# A minibinder interface on a DUF4178 domain-containing protein

Target, a DUF4178 domain-containing protein or one domain of it: MSFFDDVPVPDRPRQPENVPPAWSGPPPDELPEVVSVGQFLKRSGQMVMAVKSVEVFSTGCWINLVWSVRRAKETDREWSLLTGRSFDHPHRANAYPDDGGLRIGVAFADGRKTTTTQLHPGMFDGTEPVAGPVLLRSGGGGGSSSDSHAVSNSTLWLWPLPAEGDIRVVVQWDDLGMAEQSVVIEGGLLAEAAGKVQKYWVS

Starting minibinder, 75 residues: SPKEEAYKELLELVKELDKGPSVEGMKKVVDFLVKNIKSEAIVRITVDQLAQNYMPESLRDEIKEYLERALEERR

Computed backbone of the complex, before any changes:
């Protein structure tokens, strides 16, 4: 006896597999190891931002970024504009007039760096390996608000997983008064977590 | 090389998006990517990343709809 026994199951035509490149997201058959980070990029009276956690896969990791703004003396209109900016945060390499959007980057111990807005030439040709590093936003970030506060998150795919050395997560968000800040994630934590990744399928 | 010239042209199209959200600017990028990249998976990933980076959430569905029409017409 199943909860959904009365749900119809329509026939569907088969569709071709659309296999994305390996650098663009996690292996589809892995259960990641989750590492608590819990470090603040900003912690002020009206705004907090933190790296919450990292989900480590064999090839890369998700970095979970969270932030919140809270209302002080803003009018309803000012509050609506502030919450709108905290949710609708396109990146800008050069801020357009009236704002400075959320900028996110990662720096590696070997001196290389990447940002969410960086274009990589290997992405263009599809047939060539992308050298990395690559930093991508998840399409599924979200948020919610009330009359007193707003909370939001973003999840970033970092590829490849660094073989050794720390990584530095760097954020700047001039629209919300956040100068450049950074958090270090220890490479030893990433390496240890990589050893605990599990495959979905046992064959 | 032709690949380097195409990449440079893409960078110029994306540079215009630094001036602010633009549906027409993003459609030009979509048309360029669809014309120049055979893999639909790569085109979709690239458009998704650029839309998240340069477009407010309220306009992203319009870009995705435009992309899917452009890919369908290419087939």
């Amino acid at each position: 006896m199943s909860f959904f026994d009365d749900v119809p199951v329509p026939d569907r035509p088969r569709q071709p597999e659309n296999v994305p490149p390996a650098w663009s997201g996690p292996p589809p058959d892995e259960l990641p190891e989750v590492v608590s980070v819990g470090q603040f990029l900003k912690r002020s009276g009206q705004m907090v931002m933190a790296v919450k956690s990292v989900e480590v896969f064999s090839t890369g990791c998700w970095i979970n970024l969270v932030w919140s703004v809270r209302r002080a003396k803003e009018t309803d209109r000012e509050w609506s504009l502030l919450t709108g900016r905290s949710f609708d945060h396109p990146h800008r390499a050069n801020a357009y007039p009236d704002d400075g959007g959320l900028r996110i980057g990662v720096a590696f111990a070997d001196g290389r760096k990447t940002t969410t807005t960086q274009l990589h030439p290997g992405m263009f040709d599809g047939t060539e390996p992308v050298a990395g590093p690559v930093l991508l936003r998840s399409g599924g970030g979200g948020g919610s608000s009330s009359d007193s506060h707003a909370v939001s998150n973003s999840t970033l795919w970092l590829w490849p997983l660094p073989a050794e050395g720390d990584i530095r997560v760097v954020v700047q968000w001039d629209d919300l008064g956040m100068a450049e800040q950074s958090v270090v994630i220890e490479g030893g934590l990433l390496a240890e977590a990589a050893g605990k990744v599990q495959k979905y399928w046992v064959s | 090389s032709p690949k380097e010239e195409a990449y440079k042209e893409l960078l110029e199209l994306v540079k215009e998006l630094d001036k602010g959200p633009s549906v027409e600017g993003m459609k030009k990028v979509v048309d360029f990517l669809v014309k120049n990249i055979k893999s639909e998976a790569i085109v979709r990933i690239t458009v998704d990343q650029l839309a998240q980076n340069y477009m407010p959430e309220s306009l992203r569905d319009e870009i995705k709809e435009y992309l899917e029409r452009a890919l369908e017409e290419r087939r």

All structures and binding outcomes here were computed; none was measured in a laboratory.

The site combined a hydrophobic patch with exposed backbone. Binder helices 1 and 2 covered target Leu119, Pro121 and Phe124. Helix 3 ran from target Pro20, Pro21, Trp23 and Ser24 to Leu136, Arg137 and Thr116, and helix 4 met target Asp88. Each mutant was made from the best design so far, the incumbent, and compared with it.

## The hydrophobic patch and its surroundings

A6I+A41N ranked worse than the starting design. Binder Ala6 in helix 1 had rested against target Phe124, and Ala41 in helix 3 against target Pro20. Larger side chains may have crowded either spot, but the mutant could not be placed reliably on the target, so its contacts were unknown.

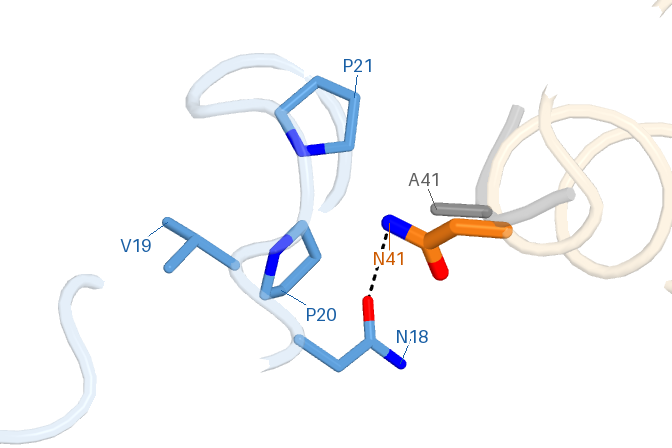
A41N beside target Asn18, Val19, Pro20 and Pro21, with the old side chain gray, the new one orange and target residues blue. Dashes in these pictures mark polar contacts in a single prediction; a bond that most other predictions lack is treated as absent in the text.

Y7G+L10F+P21M was a far poorer predicted binder. Binder Tyr7 and Leu10 had both leaned on target Leu119, with Tyr7 also reaching target Pro121. The binder's own Pro21, in a loop, had only grazed target Arg92. No dependable complex emerged. Glycine removes the ring and tends to weaken helices, a plausible cause that was not isolated.

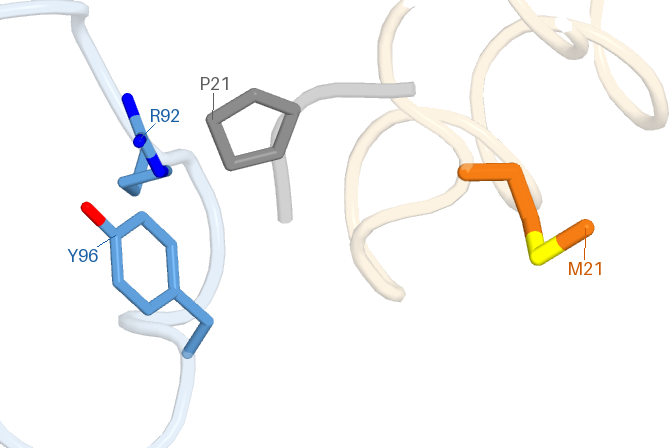
P21M, laid onto the earlier design's pose, with target Arg92 and Tyr96.

## Along helix 3

N53P alone underperformed badly in silico. Binder Asn53, late in helix 3, had touched target His91 and Thr117 and hydrogen-bonded to the backbone of target Thr116. Proline lacks both the side-chain amide and a backbone NH, so it probably removed that bond and may have distorted the helix. The mutant's placement was uncertain.

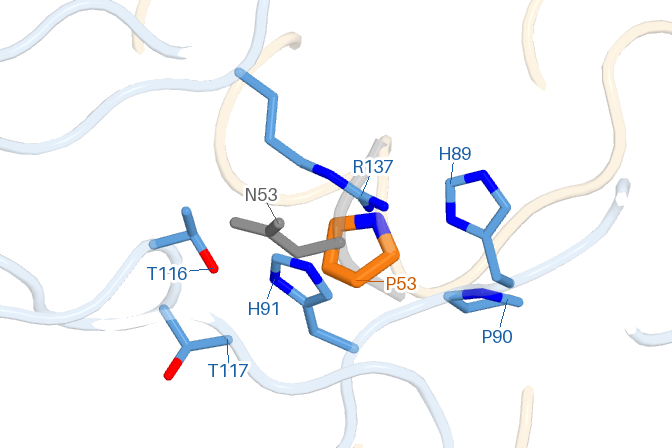
N53P, laid onto the earlier design's pose, with target His91, Thr116, Thr117 and Arg137.

I37F+N53T came out far behind in the prediction, without a trustworthy binding mode. Binder Ile37, in the loop after helix 2, had lain against target Phe124, where phenylalanine may have been too bulky. At binder position 53, short, branched threonine may have missed the bond to target Thr116. Either mutation could have been responsible.

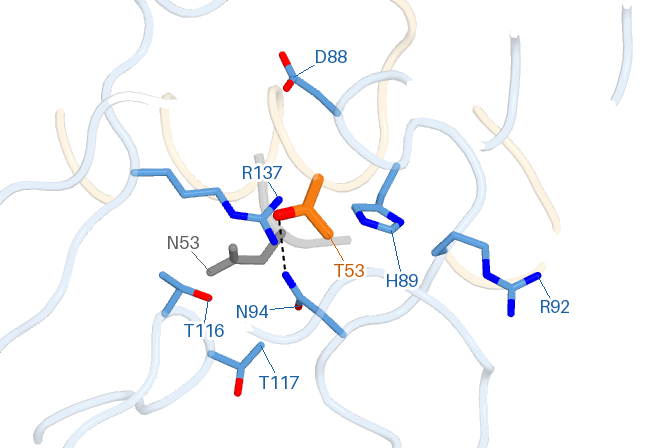
N53T with target Asp88, Arg92, Thr116, Thr117 and Arg137.

T46L outperformed the starting design in silico and became the incumbent. Binder Thr46, midway along helix 3, had made no consistent contact, whereas leucine reached target Met123. The longer nonpolar side chain probably filled unused space beside the methionine. Elsewhere, binder Asp18 gained a backbone-to-backbone hydrogen bond with target Ala93, and binder Gln52 bonded to the backbone of target Gly139.

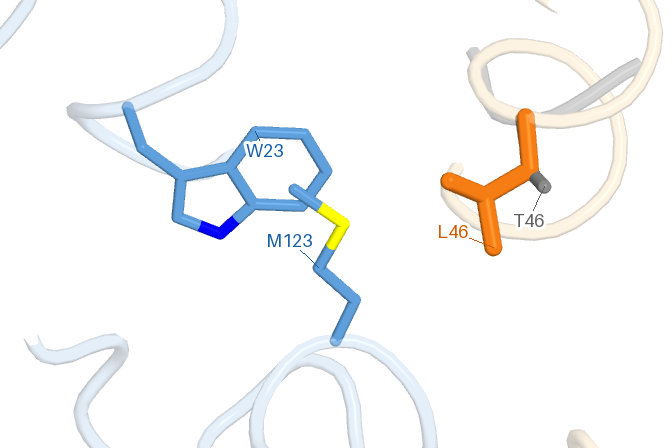
T46L with target Trp23 and Met123.

Y7F+N53Q+M55I gave a large predicted loss. Binder Phe7 kept the ring contacts but lost tyrosine's hydrogen bond to the target Leu119 backbone. Binder Gln53 retained only contact with target Thr117, giving up bonds to His91, Thr116 and Arg137. In the following binder loop, Ile55 lost methionine's faint touch on target Pro90. Binder Asp18 and Tyr54 also parted from target Ala93 and His91, respectively. The disrupted bonding around position 53 seemed the likeliest cause.

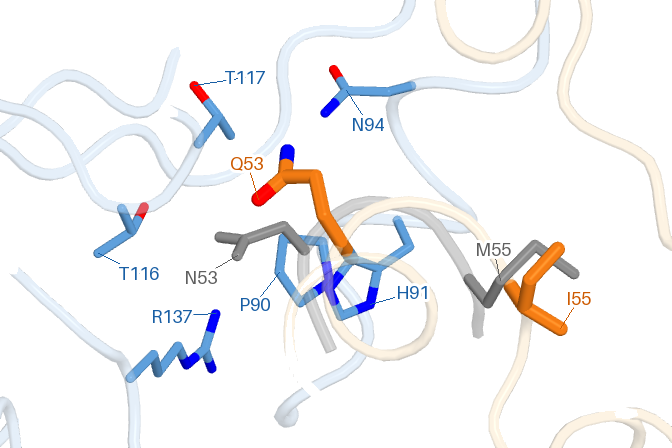
N53Q+M55I with target Pro90, His91, Thr116, Thr117 and Arg137.

## The target's Asp88 loop and Arg137 strand

L11M+M55F+P56R ranked far worse than the incumbent. Binder Met11 met target Leu119 as leucine had, Phe55 only brushed target Asp88 and Pro90, and Arg56 made fuller contact with Asp88 than proline had. However, binder Tyr7 lost its packing against target Leu119 and His120, and binder Asp18 its backbone bond to target Ala93. Helix 1 may have shifted, outweighing any benefit from putting arginine beside an acid.

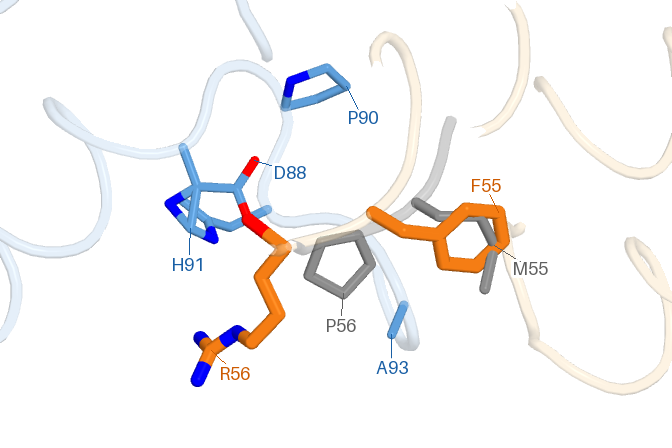
M55F+P56R with target Asp88, Pro90, His91 and Ala93.

L11N+I42L+Q49L was a much poorer predicted binder. Binder Leu11 had covered target Leu119, Ile42 had met target Pro21, and Gln49 had lain on target Leu136 while bonding to the Arg137 backbone. The mutant had no reliable placement to inspect. A polar group on a hydrophobic patch and a nonpolar one replacing a hydrogen-bonding amide were both plausible liabilities.

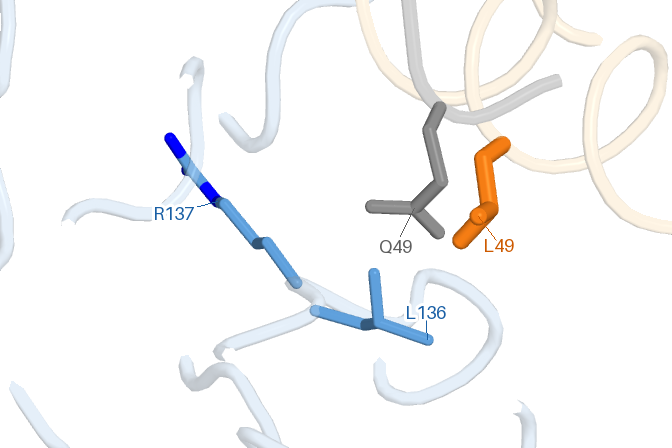
Q49L with target Leu136 and Arg137.

D18A+Q49N+E57R came out ahead in the prediction, and all three mutations were carried forward. Binder Ala18, in helix 1, preserved the backbone bond to target Ala93. The shorter amide of binder Asn49 kept the contacts with target Leu136 and Arg137 and added a bond to the Thr116 backbone. In helix 4, Arg57 retained Glu57's backbone bond to target Asp88, while stretching over target Phe87, Gly142 and Gly143 and bonding to the Gly143 backbone. Binder Leu46 also picked up target Trp23 as Ile45 let go of it. Positions 49 and 57 both offered explanations, but neither was tested alone.

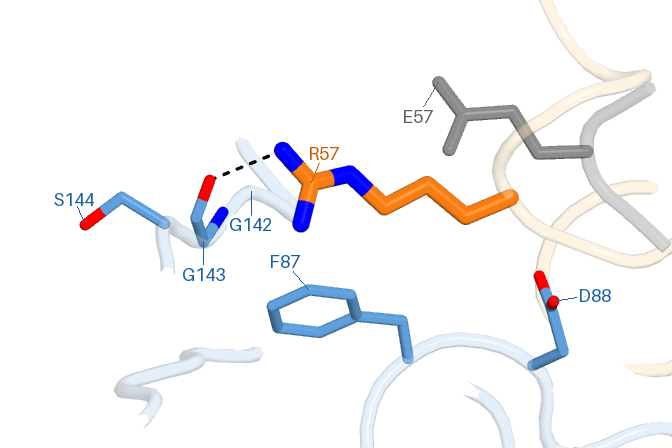
E57R with target Phe87, Asp88, Gly142, Gly143 and Ser144.

K3Y+Y7D+N49Q heavily underperformed the new incumbent in silico, and its position on the target was unresolved. Tyrosine could not reproduce the salt bridge from binder Lys3 to target Asp125, and aspartate put a charge where the binder's Tyr7 ring had covered target Leu119, His120, Pro121 and Phe124. Since earlier designs had accommodated Gln49, the helix 1 mutations were the stronger suspects.

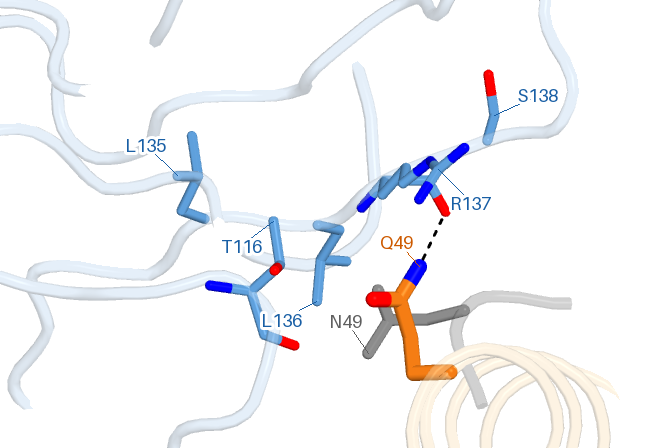
N49Q with target Thr116, Leu135, Leu136, Arg137 and Ser138.

## The faces of helices 1 and 3

A large predicted loss followed A6W+A18T+I45N. Binder Trp6 still contacted target Phe124, but that ring exchanged binder Phe32 and Asn36 for Leu33 and Leu46, suggesting that the bulky indole rearranged the pocket. Binder Thr18 touched target Arg92 and Ala93 without alanine's backbone bond. Binder Asn45 added a hydrogen bond to the existing contact with target Ser24, which did not rescue the combination.

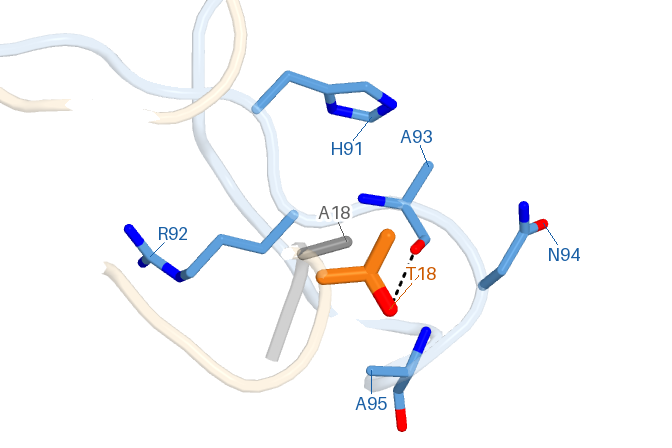
A18T with target His91, Arg92, Ala93, Asn94 and Ala95.

A6D+L46Y+D48E fell far behind in the prediction. Binder Asp6 set a carboxylate against target Phe124 in place of a methyl group. Binder Tyr46 kept leucine's contacts with target Trp23 and Met123 and extended to Leu119. At binder position 48, glutamate traded aspartate's bond to the target Gly139 backbone for contact with Ser138. Burying a charge or a hydroxyl among nonpolar residues may have cost more than the extra contact returned.

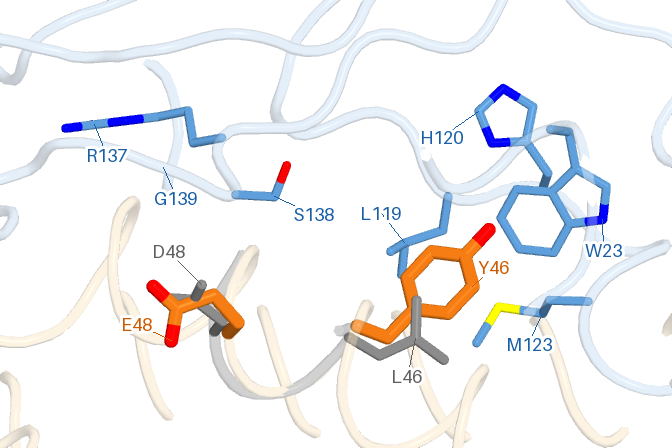
L46Y+D48E with target Trp23, Leu119, Met123, Ser138 and Gly139.

Y7F+D48E was a better predicted binder and took over as the incumbent. Binder Phe7 still covered target Leu119, His120, Pro121 and Phe124, without the bond to the Leu119 backbone. Binder Glu48 lost the bond to target Gly139 and only skimmed that strand. These contacts did not explain the gain, though shedding a partly buried hydroxyl or glutamate's greater helix preference might have contributed. Both mutations had appeared in earlier losing mutants, a reminder that a combination's outcome need not apply to each member.

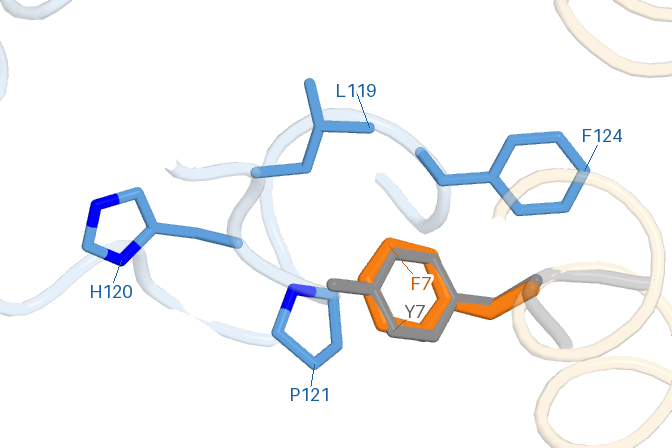
Y7F with target Leu119, His120, Pro121 and Phe124.

## Helix 4 and the flanks of helix 3

D61E ranked about level with the incumbent and was not kept. Neither aspartate nor glutamate at this helix 4 position held a contact with the target, so a longer side chain of the same charge presumably mattered little.

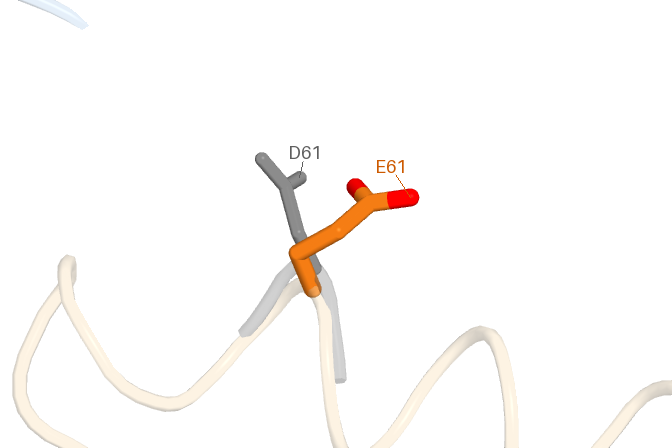
D61E, with no target residue near enough to be drawn.

I45T left the prediction essentially unchanged, and the incumbent stayed. Threonine sat against target Ser24 just as binder Ile45 had, while binder Leu10 gained contact with target Phe124. Facing a small polar residue, this helix 3 position apparently did not need isoleucine's full hydrophobic bulk.

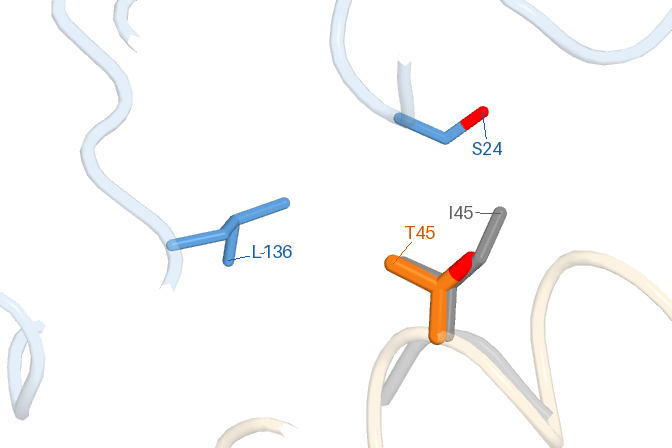
I45T with target Ser24 and Leu136.

N53Q by itself produced a large predicted loss. Binder Gln53 kept the backbone bond to target His91 and still touched Thr116 and Thr117, but asparagine's hydrogen bonds to the backbone and side chain of Thr116 disappeared. Binder Tyr54 also lost target Thr117. One extra methylene probably carried the amide out of position, consistent with the earlier losses involving proline, threonine and glutamine here.

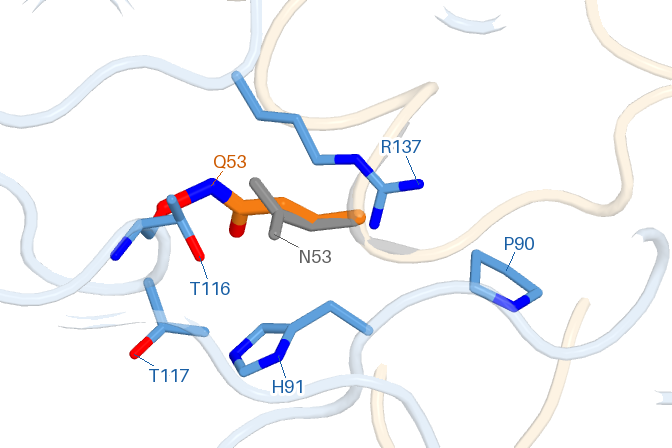
N53Q with target Pro90, His91, Thr116, Thr117 and Arg137.

## The pocket around target Phe124

F32Y+I37L+R60V underperformed in silico and was set aside. Binder Tyr32, in helix 2, and Leu37 contacted target Phe124 like their predecessors, joined now by binder Leu10 and Leu33. Valine removed the positive charge of binder Arg60, in helix 4, from beside target Arg137, yet binder Gln52 lost a hydrogen bond to that same arginine. That loss or a subtly poorer pocket fit may have outweighed any relief from repulsion.

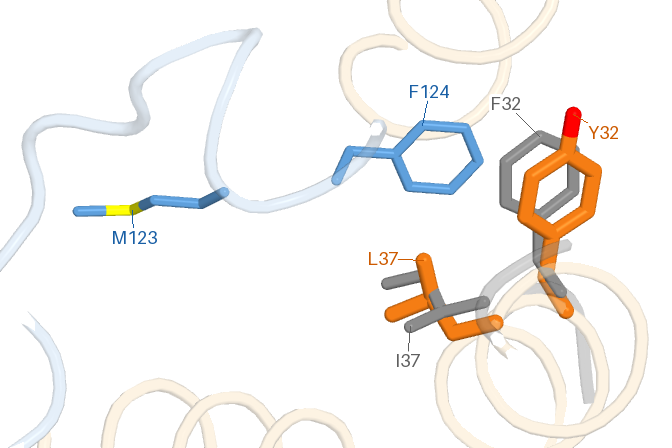
F32Y+I37L with target Met123 and Phe124.

## The interface as a whole

The best design carried Y7F+D18A+T46L+D48E+Q49N+E57R. It was a far better predicted binder than the start, with a confidently modelled interface.

Final sequence: SPKEEAFKELLELVKELAKGPSVEGMKKVVDFLVKNIKSEAIVRILVENLAQNYMPRSLRDEIKEYLERALEERR

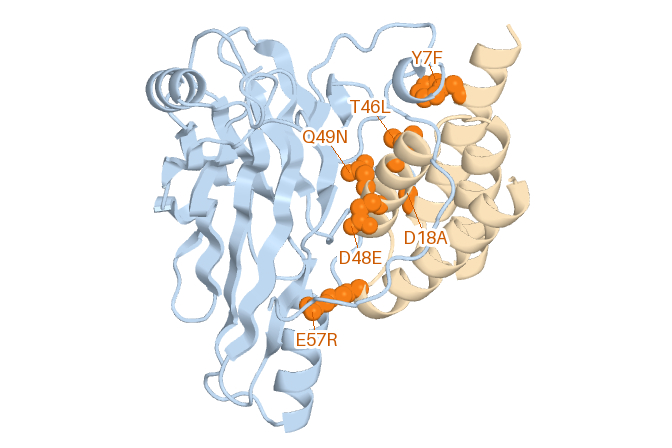
The whole final complex, with the target pale blue, the binder pale orange and side chains that differ from the start as orange spheres.

The predictions favored a nonpolar cover for target Leu119, Pro121 and Phe124: binder Ala6, an aromatic ring at 7, Leu10, Leu11, Phe32 and Ile37, with Lys3 pairing with target Asp125 at the edge. Leucine at binder position 46, against target Met123 and Trp23, was the only gain traced to a single mutation.

Along the exposed target backbone, they favored short amides, most clearly binder Asn53 at target Thr116. Binder Asn49, bridging target Thr116 and Arg137, and binder Arg57, over target Phe87, Gly142 and Gly143, were supported only together with Ala18. Binder positions 45 and 61 tolerated threonine and glutamate, respectively.

The predictions argued most directly against replacing binder Asn53, even with glutamine. On the evidence of combined mutations, they also disfavored bulk or charge at binder position 6, loss of the ring at 7, and loss of the amide at 49.